Minibinder design against a rubrerythrin diiron-binding domain protein

The target was a rubrerythrin diiron-binding domain-containing protein from unclassified Candidatus Aminicenantes, and the sequence used may be just one domain of it. The site was a mostly helical surface, addressed by a 63-residue minibinder. Every structure and binding effect described here was computed rather than measured.

Target sequence: MNIPNFLNLATELETEISRLYEQIADASGDPPIGARLKSIANEEINHANTIRSGLKYFEGLPDLFAGATMDESELRTGLEEIRRFRRSLASGKVRLLDNLQKLLEFEKRYERVHISASMKITDPGLKQLFAGLAKGDQSHIENLKILIESLGGGA

Starting binder: SRIEEIEERIEKLERSDDGEDRGFATFAWLLLEDVRQNDDPEDREKTLDRMEKLLDLEEEENQ

Backbone model:
């Protein structure tokens, strides 16, 4: 997959996980946890907007990336799994602890994807974009672990 | 200085009510981090040129 299409797919991912955080927050029945999840959802929207800025950056330099290809398989798999999980939330009862553990699973996958992208991209600006996203994922992982422990879940 | 002027422009976008401006500010901070860590003066100059062009475009969209 070329870099622009990979960035578009990464934007879809950030948007979908933001929607997932919102859904879980709305169904949580725990106002402090719900507020924390909505804060993370807003950060994921900022990530989507940050990637869009990376697209504008790339559009000024299309020849620099003309031979570069990215493996989108983890992004596509992750996106399909989020969409499937979001549909299950809309149609069924879901326990908060189980939802937080699923979010943690998604965040760990996306951290790996963003790290892998930062290692494969040679342009310093786009490399830093994905490195920054990976740091954000690490922060979300730590937040989720704290929330899971607060509910009596073992990490 | 050129970098201080760029920082002021980024800070303005960071405080914007527009999510696209804030996302751009986040990316612009990441580009500045690259500039500060880059030992090649030519690469630093190219990145600063790119940042100013992107800032110009984002600010025009807000007009």
């Amino acid at each position: 997959m070329n870099i622009p299409n990979f960035l578009n797919l990464a934007t879809e991912l950030e948007t979908e996980i933001s929607r997932l955080y919102e859904q879980i927050a709305d169904a949580s029945g725990d106002p402090p946890i719900g507020a924390r999840l909505k804060s993370i959802a807003n950060e994921e929207i900022n990530h989507a907007n940050t990637i869009r800025s990376g697209l504008k950056y790339f559009e000024g330099l299309p020849d620099l990336f003309a031979g570069a290809t990215m493996d989108e398989s983890e992004l596509r798999t992750g996106l399909e799994e989020i969409r499937r999980f979001r549909r299950s939330l809309a149609s069924g009862k879901v326990r908060l602890l189980d939802n937080l553990q699923k979010l943690l699973e998604f965040e760990k996958r996306y951290e790996r994807v963003h790290i892998s992208a930062s290692m494969k991209i040679t342009d310093p600006g786009l490399k830093q974009l994905f490195a920054g996203l990976a740091k954000g994922d690490q922060s979300h992982i730590e937040n989720l672990k704290i929330l899971i422990e607060s509910l009596g879940g073992g990490a | 200085s050129r970098i201080e002027e760029i920082e002021e422009r980024i800070e303005k976008l960071e405080r914007s009510d527009d999510g696209e401006d804030r996302g751009f500010a986040t990316f612009a901070w990441l580009l500045l981090e690259d500039v500060r860590q880059n030992d090649d003066p030519e690469d630093r100059e190219k990145t600063l040129d790119r940042m100013e062009k992107l800032l110009d475009l984002e600010e025009e969209e807000n007009q």

One side of the site ran from target N46 to L61, and the other from D123 to G132. The binder's second helix lay across both, with F27 against target S53, G54, Y57, G125 and L129. Its third helix brought R50 and L54 to target Y57, and E58 and E61 to target K56.

Round 1 made F24->D and L30->Y, and the predicted effect on affinity was beneficial. Both sit on the second helix. F24 had rested against target S53, whereas the aspartate hydrogen-bonded to that serine and formed a salt bridge with target K56. L30 had reached only target G132, while the larger tyrosine also covered T50, Q128 and L129. Either gain could have outweighed the losses elsewhere, which included the bridge from binder E61 to target K56. This became the current lead.

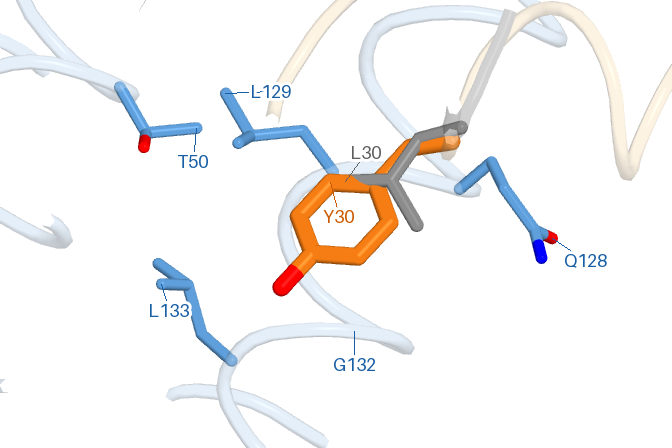
L30->Y beside target T50, Q128, L129 and G132, with the old side chain gray, the new one orange and target residues blue. The close-ups each come from a single predicted structure, whose polar contacts are dashed; the text counts only contacts that most of the models share.

In round 2, Y30->F and K53->S had a neutral influence on predicted binding. Phenylalanine kept most of the tyrosine's contacts but lost target Q128, and binder E33 gained a salt bridge with target K135. Binder position 53, on the third helix, had no steady contact in either form. The ring at 30 seemed to matter more than its hydroxyl. The lead stayed as it was.

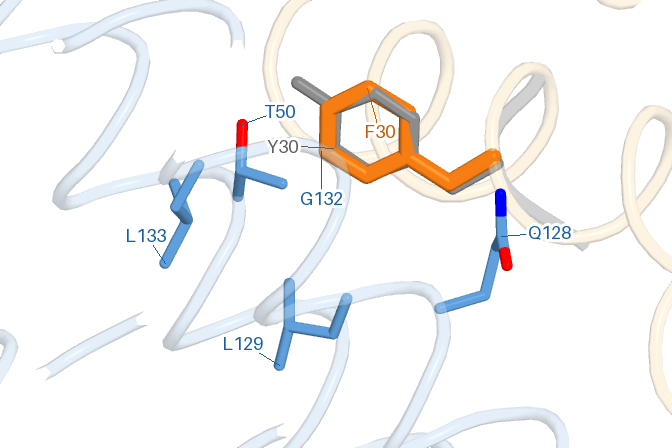
Y30->F beside target T50, Q128, L129 and G132.

When introduced in round 3, F27->L and L31->A impaired predicted binding. F27 had spanned both sides of the site, and L31 had lain against target Y57 and G125. The variant could not be placed reliably, so its contacts are unknown, but shrinking both residues plausibly hollowed out the middle of the interface. It was dropped.

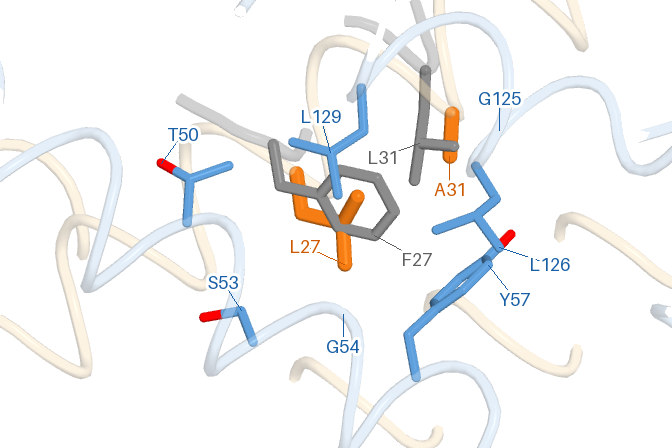
F27->L and L31->A near target S53, G54, Y57, G125 and L129.

The binder bearing D24->E and L31->A, in round 4, was predicted to engage the target far less tightly than the current lead. No dependable arrangement emerged, and it was set aside. Glutamate kept the charge at 24, but its extra length may have spoiled the fit to target S53 and K56, while alanine offered little to target Y57.

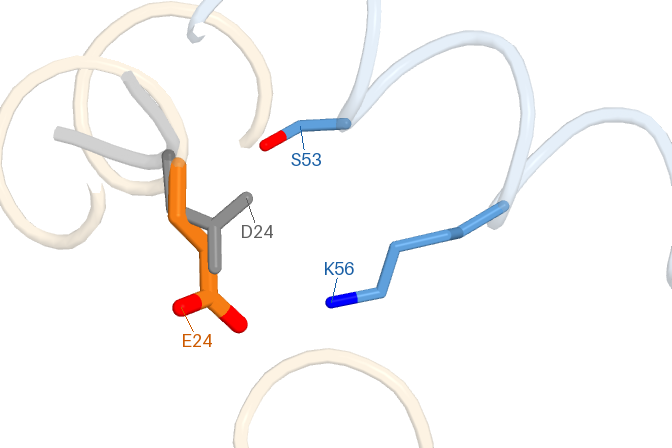
D24->E near target S53 and K56.

With L31->D and L54->K in round 5, the complex was expected to form far less readily. Its geometry was uncertain, though charge repulsion is a reasonable guess. The mutations would put an acid near target D123, and a lysine where the third helix had grazed target S53 and K56. Neither was kept.

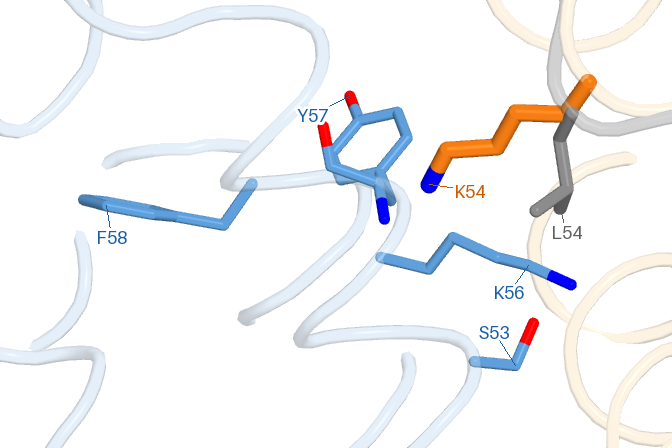
L54->K near target S53, K56 and Y57, with the variant laid onto the earlier design's pose.

Round 6 tried D24->I and L31->S, and the computed effect on affinity was strongly detrimental. The model found no trustworthy placement. Isoleucine could not reproduce the aspartate's polar bonds to target S53 and K56, and serine was probably too short to cover target Y57. The lead was unchanged.

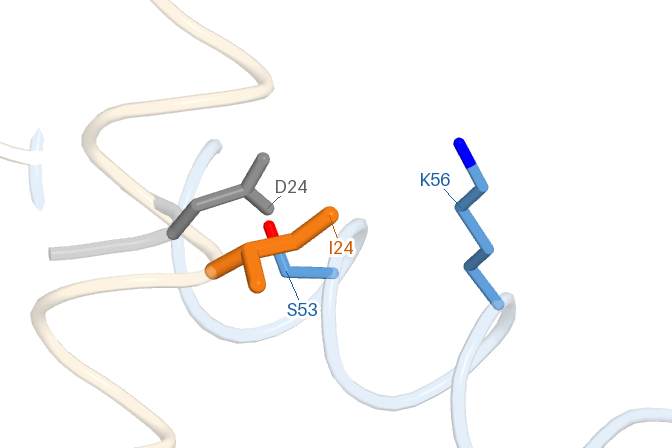
D24->I near target S53 and K56.

In round 7, L31->K and L54->F favored predicted binding. Lysine preserved the contact with target Y57, as its long hydrocarbon stem allows, and added a salt bridge to target D123. Phenylalanine turned a glancing contact at 54 into packing against target K56 and Y57. Binder F27 also reached target F58 and binder E58 bridged to target K56, although binder T26 lost its hydrogen bond to target N46, Y30 left target T50 and G132, and D34 came close to the like-charged target D123. The two mutations were carried forward together, their separate contributions unknown.

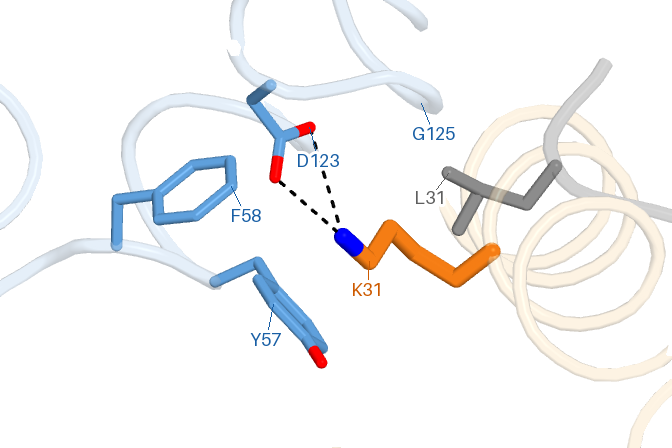
L31->K beside target Y57, F58, D123 and G125.

When introduced in round 8, E20->T had no appreciable effect on predicted binding. Both residues, early in the second helix, only brushed target N49 and S53, with threonine also skimming K56. Binder R50 gained hydrogen bonds to the backbone of target Y57 and E59, without evident benefit. E20 was retained.

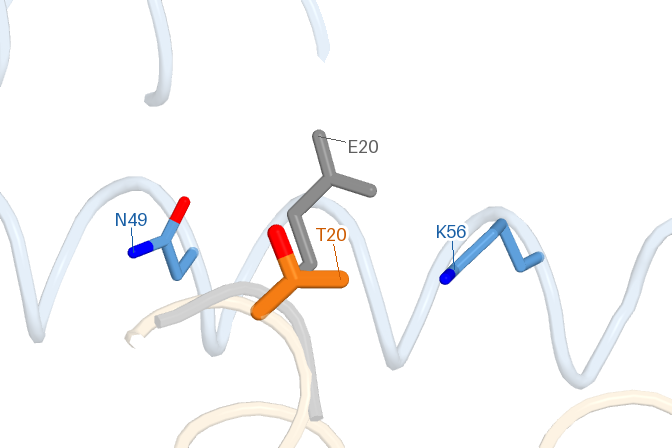
E20->T near target N49 and K56.

The binder bearing F27->A, K31->W, M51->Y and E58->K, in round 9, was modelled as engaging the target far less tightly than the current lead. It had no reliable docked position and was discarded. The mutations removed the central ring at 27 and the charges that paired with target D123 and K56, and enlarged a residue at 51 that had only skirted target Y57. Losing F27 was a likely cause, but not an isolated one.

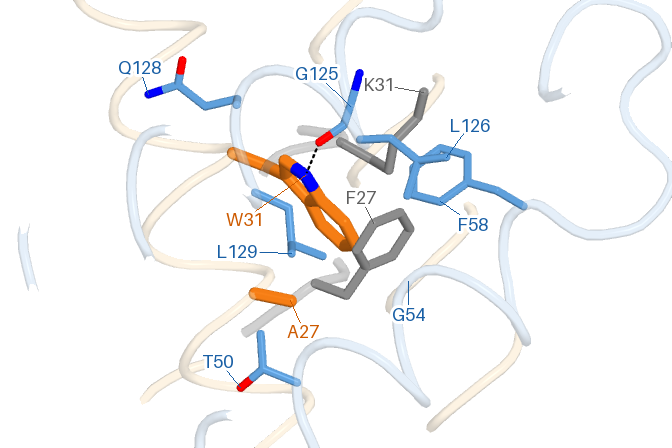
F27->A and K31->W near target G54, F58, G125, L126 and L129.

With D34->E in round 10, the complex was expected to form more readily. Like aspartate, glutamate rested against target P124 and stayed near the negative charge of D123. It also hydrogen-bonded to the backbone of target G125, presumably thanks to its extra carbon. Binder F27 lost contact with target L126, and binder E33 eased away from target Q128. This variant became the current lead.

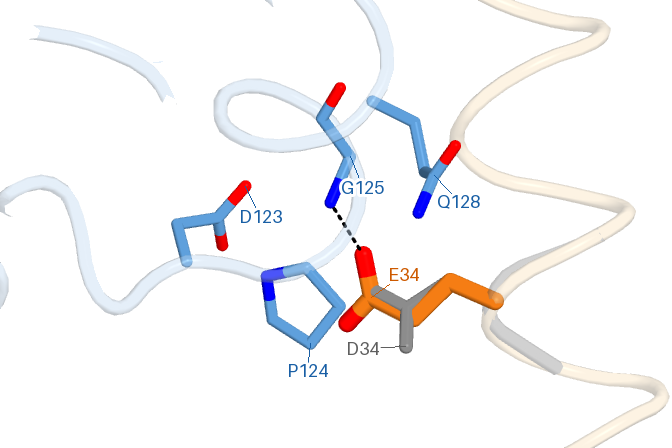
D34->E beside target D123, P124, G125 and Q128.

Round 11 made E58->S on the third helix, and the predicted effect on affinity was beneficial. The salt bridge to target K56 disappeared, leaving only a faint contact. Meanwhile binder F27 regained target L126, and binder R50 bonded to the backbone of target Y57 and E59. Target K56 already had a partner in binder D24, so the bridge may have been worth less than a better seating of the helices. That is uncertain, since the same R50 bonds brought no gain in round 8. S58 was kept.

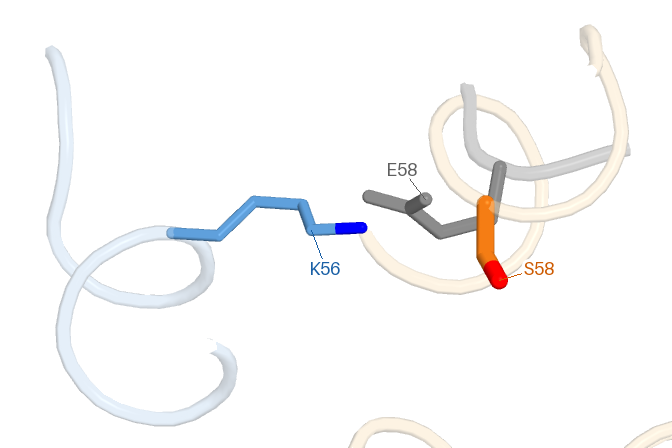
E58->S near target K56.

In round 12, E33->D had a neutral influence on computed binding. The shorter acid hydrogen-bonded to target Q128, which glutamate had only grazed, and binder F27 picked up target G125. A hydrogen bond at the rim may do little more than replace one to water. E33 stayed.

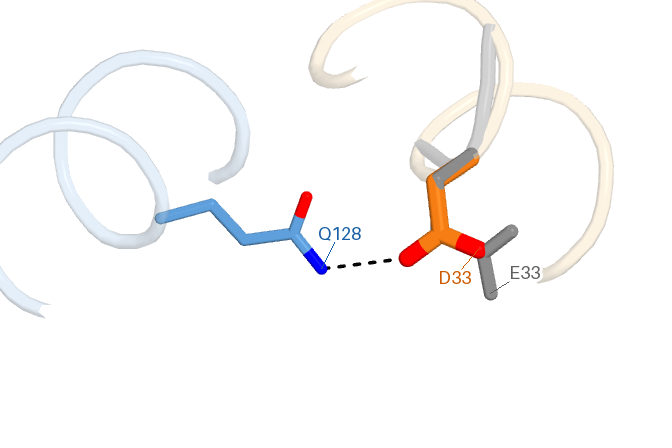
E33->D beside target Q128.

When introduced in round 13, Y30->W and E34->D severely impaired predicted binding. Tryptophan kept target L129 and touched T50, but gave up G125 and Q128. Aspartate lost the hydrogen bond to the backbone of target G125, undoing round 10. That reversal probably explained part of the drop, and the bulkier ring may have added to it. Both were rejected.

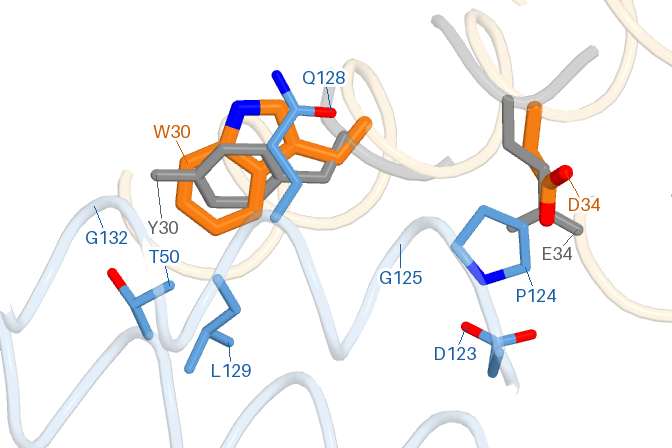
Y30->W and E34->D beside target T50, P124, G125, Q128 and L129.

The binder bearing D24->W, T26->Y, Y30->M and T47->I, in round 14, was predicted to engage the target far less tightly than the current lead. It could not be positioned with confidence and went no further. It lacked the polar bonds from D24 to target S53 and K56 and the ring over target Q128 and L129, and tyrosine may have crowded target T50. Binder T47 had only been at the fringe of target Y57.

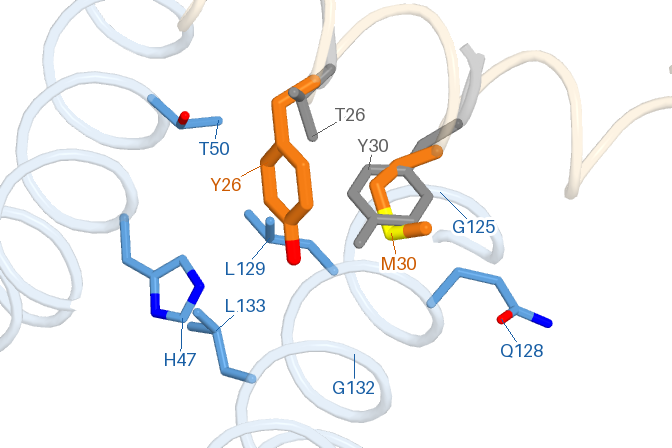
Y30->M and T26->Y near target T50, G125, Q128 and L129.

With G19->A, R22->N, E33->Y and E34->Q in round 15, the complex was expected to form far less readily. Alanine lost the backbone hydrogen bond that G19 had made to target N49, and asparagine lost the light touch of R22 on target N46. Tyrosine merely brushed target Q128. Glutamine kept the contacts with target P124 and G125 while removing the like-charge pairing with D123, which looked harmless. Suspicion therefore fell on position 19, although the contacts did not settle it. The lead stood.

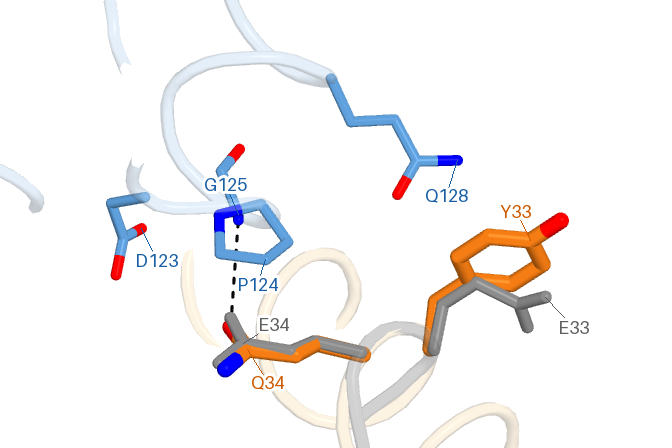
E34->Q and E33->Y beside target D123, P124, G125 and Q128.

Round 16 tried F27->Y and Y30->L, and the computed effect on affinity was strongly detrimental. Tyrosine kept the phenylalanine's contacts, added target G125 and hydrogen-bonded to target D123. However, leucine at 30 lost target G125, and binder R50 lost its backbone bonds to target Y57 and E59. Burying a hydroxyl at 27 or removing the ring at 30 could each have cost more than the new bond repaid. Neither mutation was adopted.

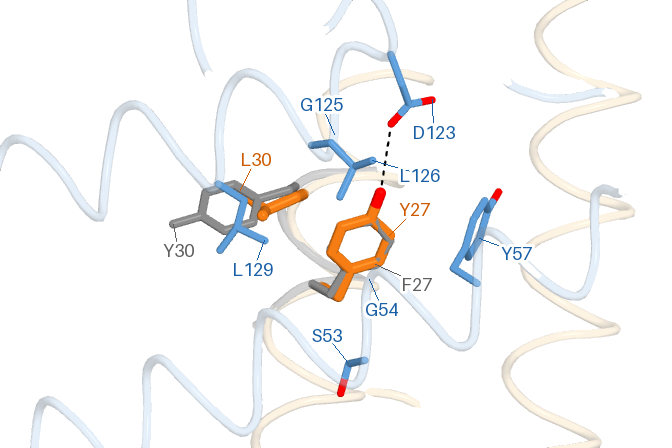
F27->Y and Y30->L beside target Y57, D123, G125, L126 and L129.

In round 17, E20->R, D24->A, T47->S and F54->Y strongly disfavored predicted binding. The model gave no credible placement, and the variant was dropped. Positions 20 and 47 had been marginal contacts, so the likelier causes were the loss of D24's side-chain bonds to target S53 and K56, or the new hydroxyl where F54 had lain against target S53, K56 and Y57.

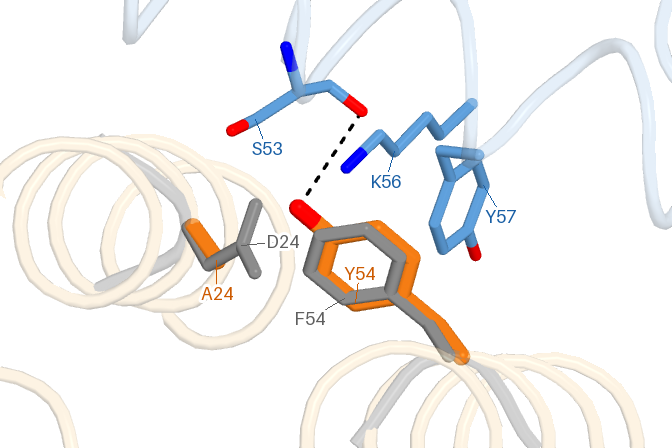
F54->Y and D24->A near target S53, K56 and Y57.

When introduced in round 18, E20->R, D21->V, E52->D and L57->E improved predicted binding. The contacts did not explain why. Binder R20 sat near the like-charged target R52, binder positions 21 and 52 made no steady contact, and binder E57 only grazed target K56. The result did suggest that R20 had not been the main problem in round 17. All four mutations entered the current lead.

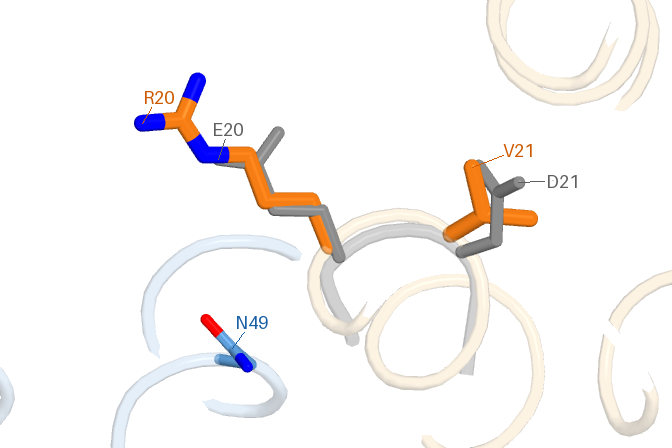
E20->R and D21->V near target N49.

The binder bearing K31->R, in round 19, was predicted to engage the target far less tightly than the current lead. Arginine kept both the contact with target Y57 and the salt bridge to target D123, but binder E34 lost its hydrogen bond to the backbone of target G125. The broader guanidinium group may have displaced the glutamate, though that only partly accounted for so large a drop. K31 was retained.

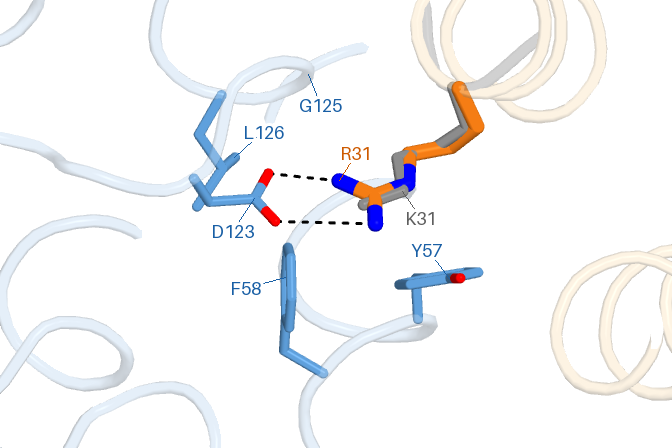
K31->R beside target Y57, F58, D123 and G125.

The best design was the one from round 18, carrying the mutations of rounds 1, 7, 10, 11 and 18. Its predicted binding was far better than that of the starting binder, and its interface was modelled with confidence.

Final binder: SRIEEIEERIEKLERSDDGRVRGDATFAWYKLEEVRQNDDPEDREKTLDRMDKFLDESEEENQ

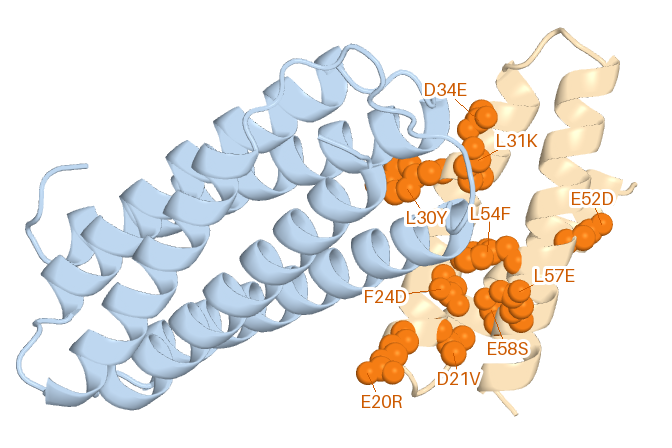
The final complex, with the target pale blue, the binder pale orange and side chains that differ from the start shown as orange spheres.

For this target, the predictions favored an aromatic center surrounded by polar side chains of the right length. The center was binder F27, between the target's G54 and L129 helices, supported by tyrosine or phenylalanine at 30 over target L129, and by F54 and R50 around target Y57. Around it they favored aspartate at 24 for target S53 and K56, lysine at 31 for target Y57 and D123, and glutamate at 34 for the backbone of target G125. Glycine at 19, next to target N49, seemed worth keeping, while positions 20, 33 and 53 tolerated the changes seen in the neutral rounds.

The predictions disfavored arginine at 31 and, at 58, preferred serine to a salt-bridging glutamate. They also went against variants with short side chains at 31 or replacements for F27 or D24, though those always came with other mutations. An added hydrogen bond or salt bridge was not enough to signal better predicted binding, so each is best judged by what happens to the contacts around it.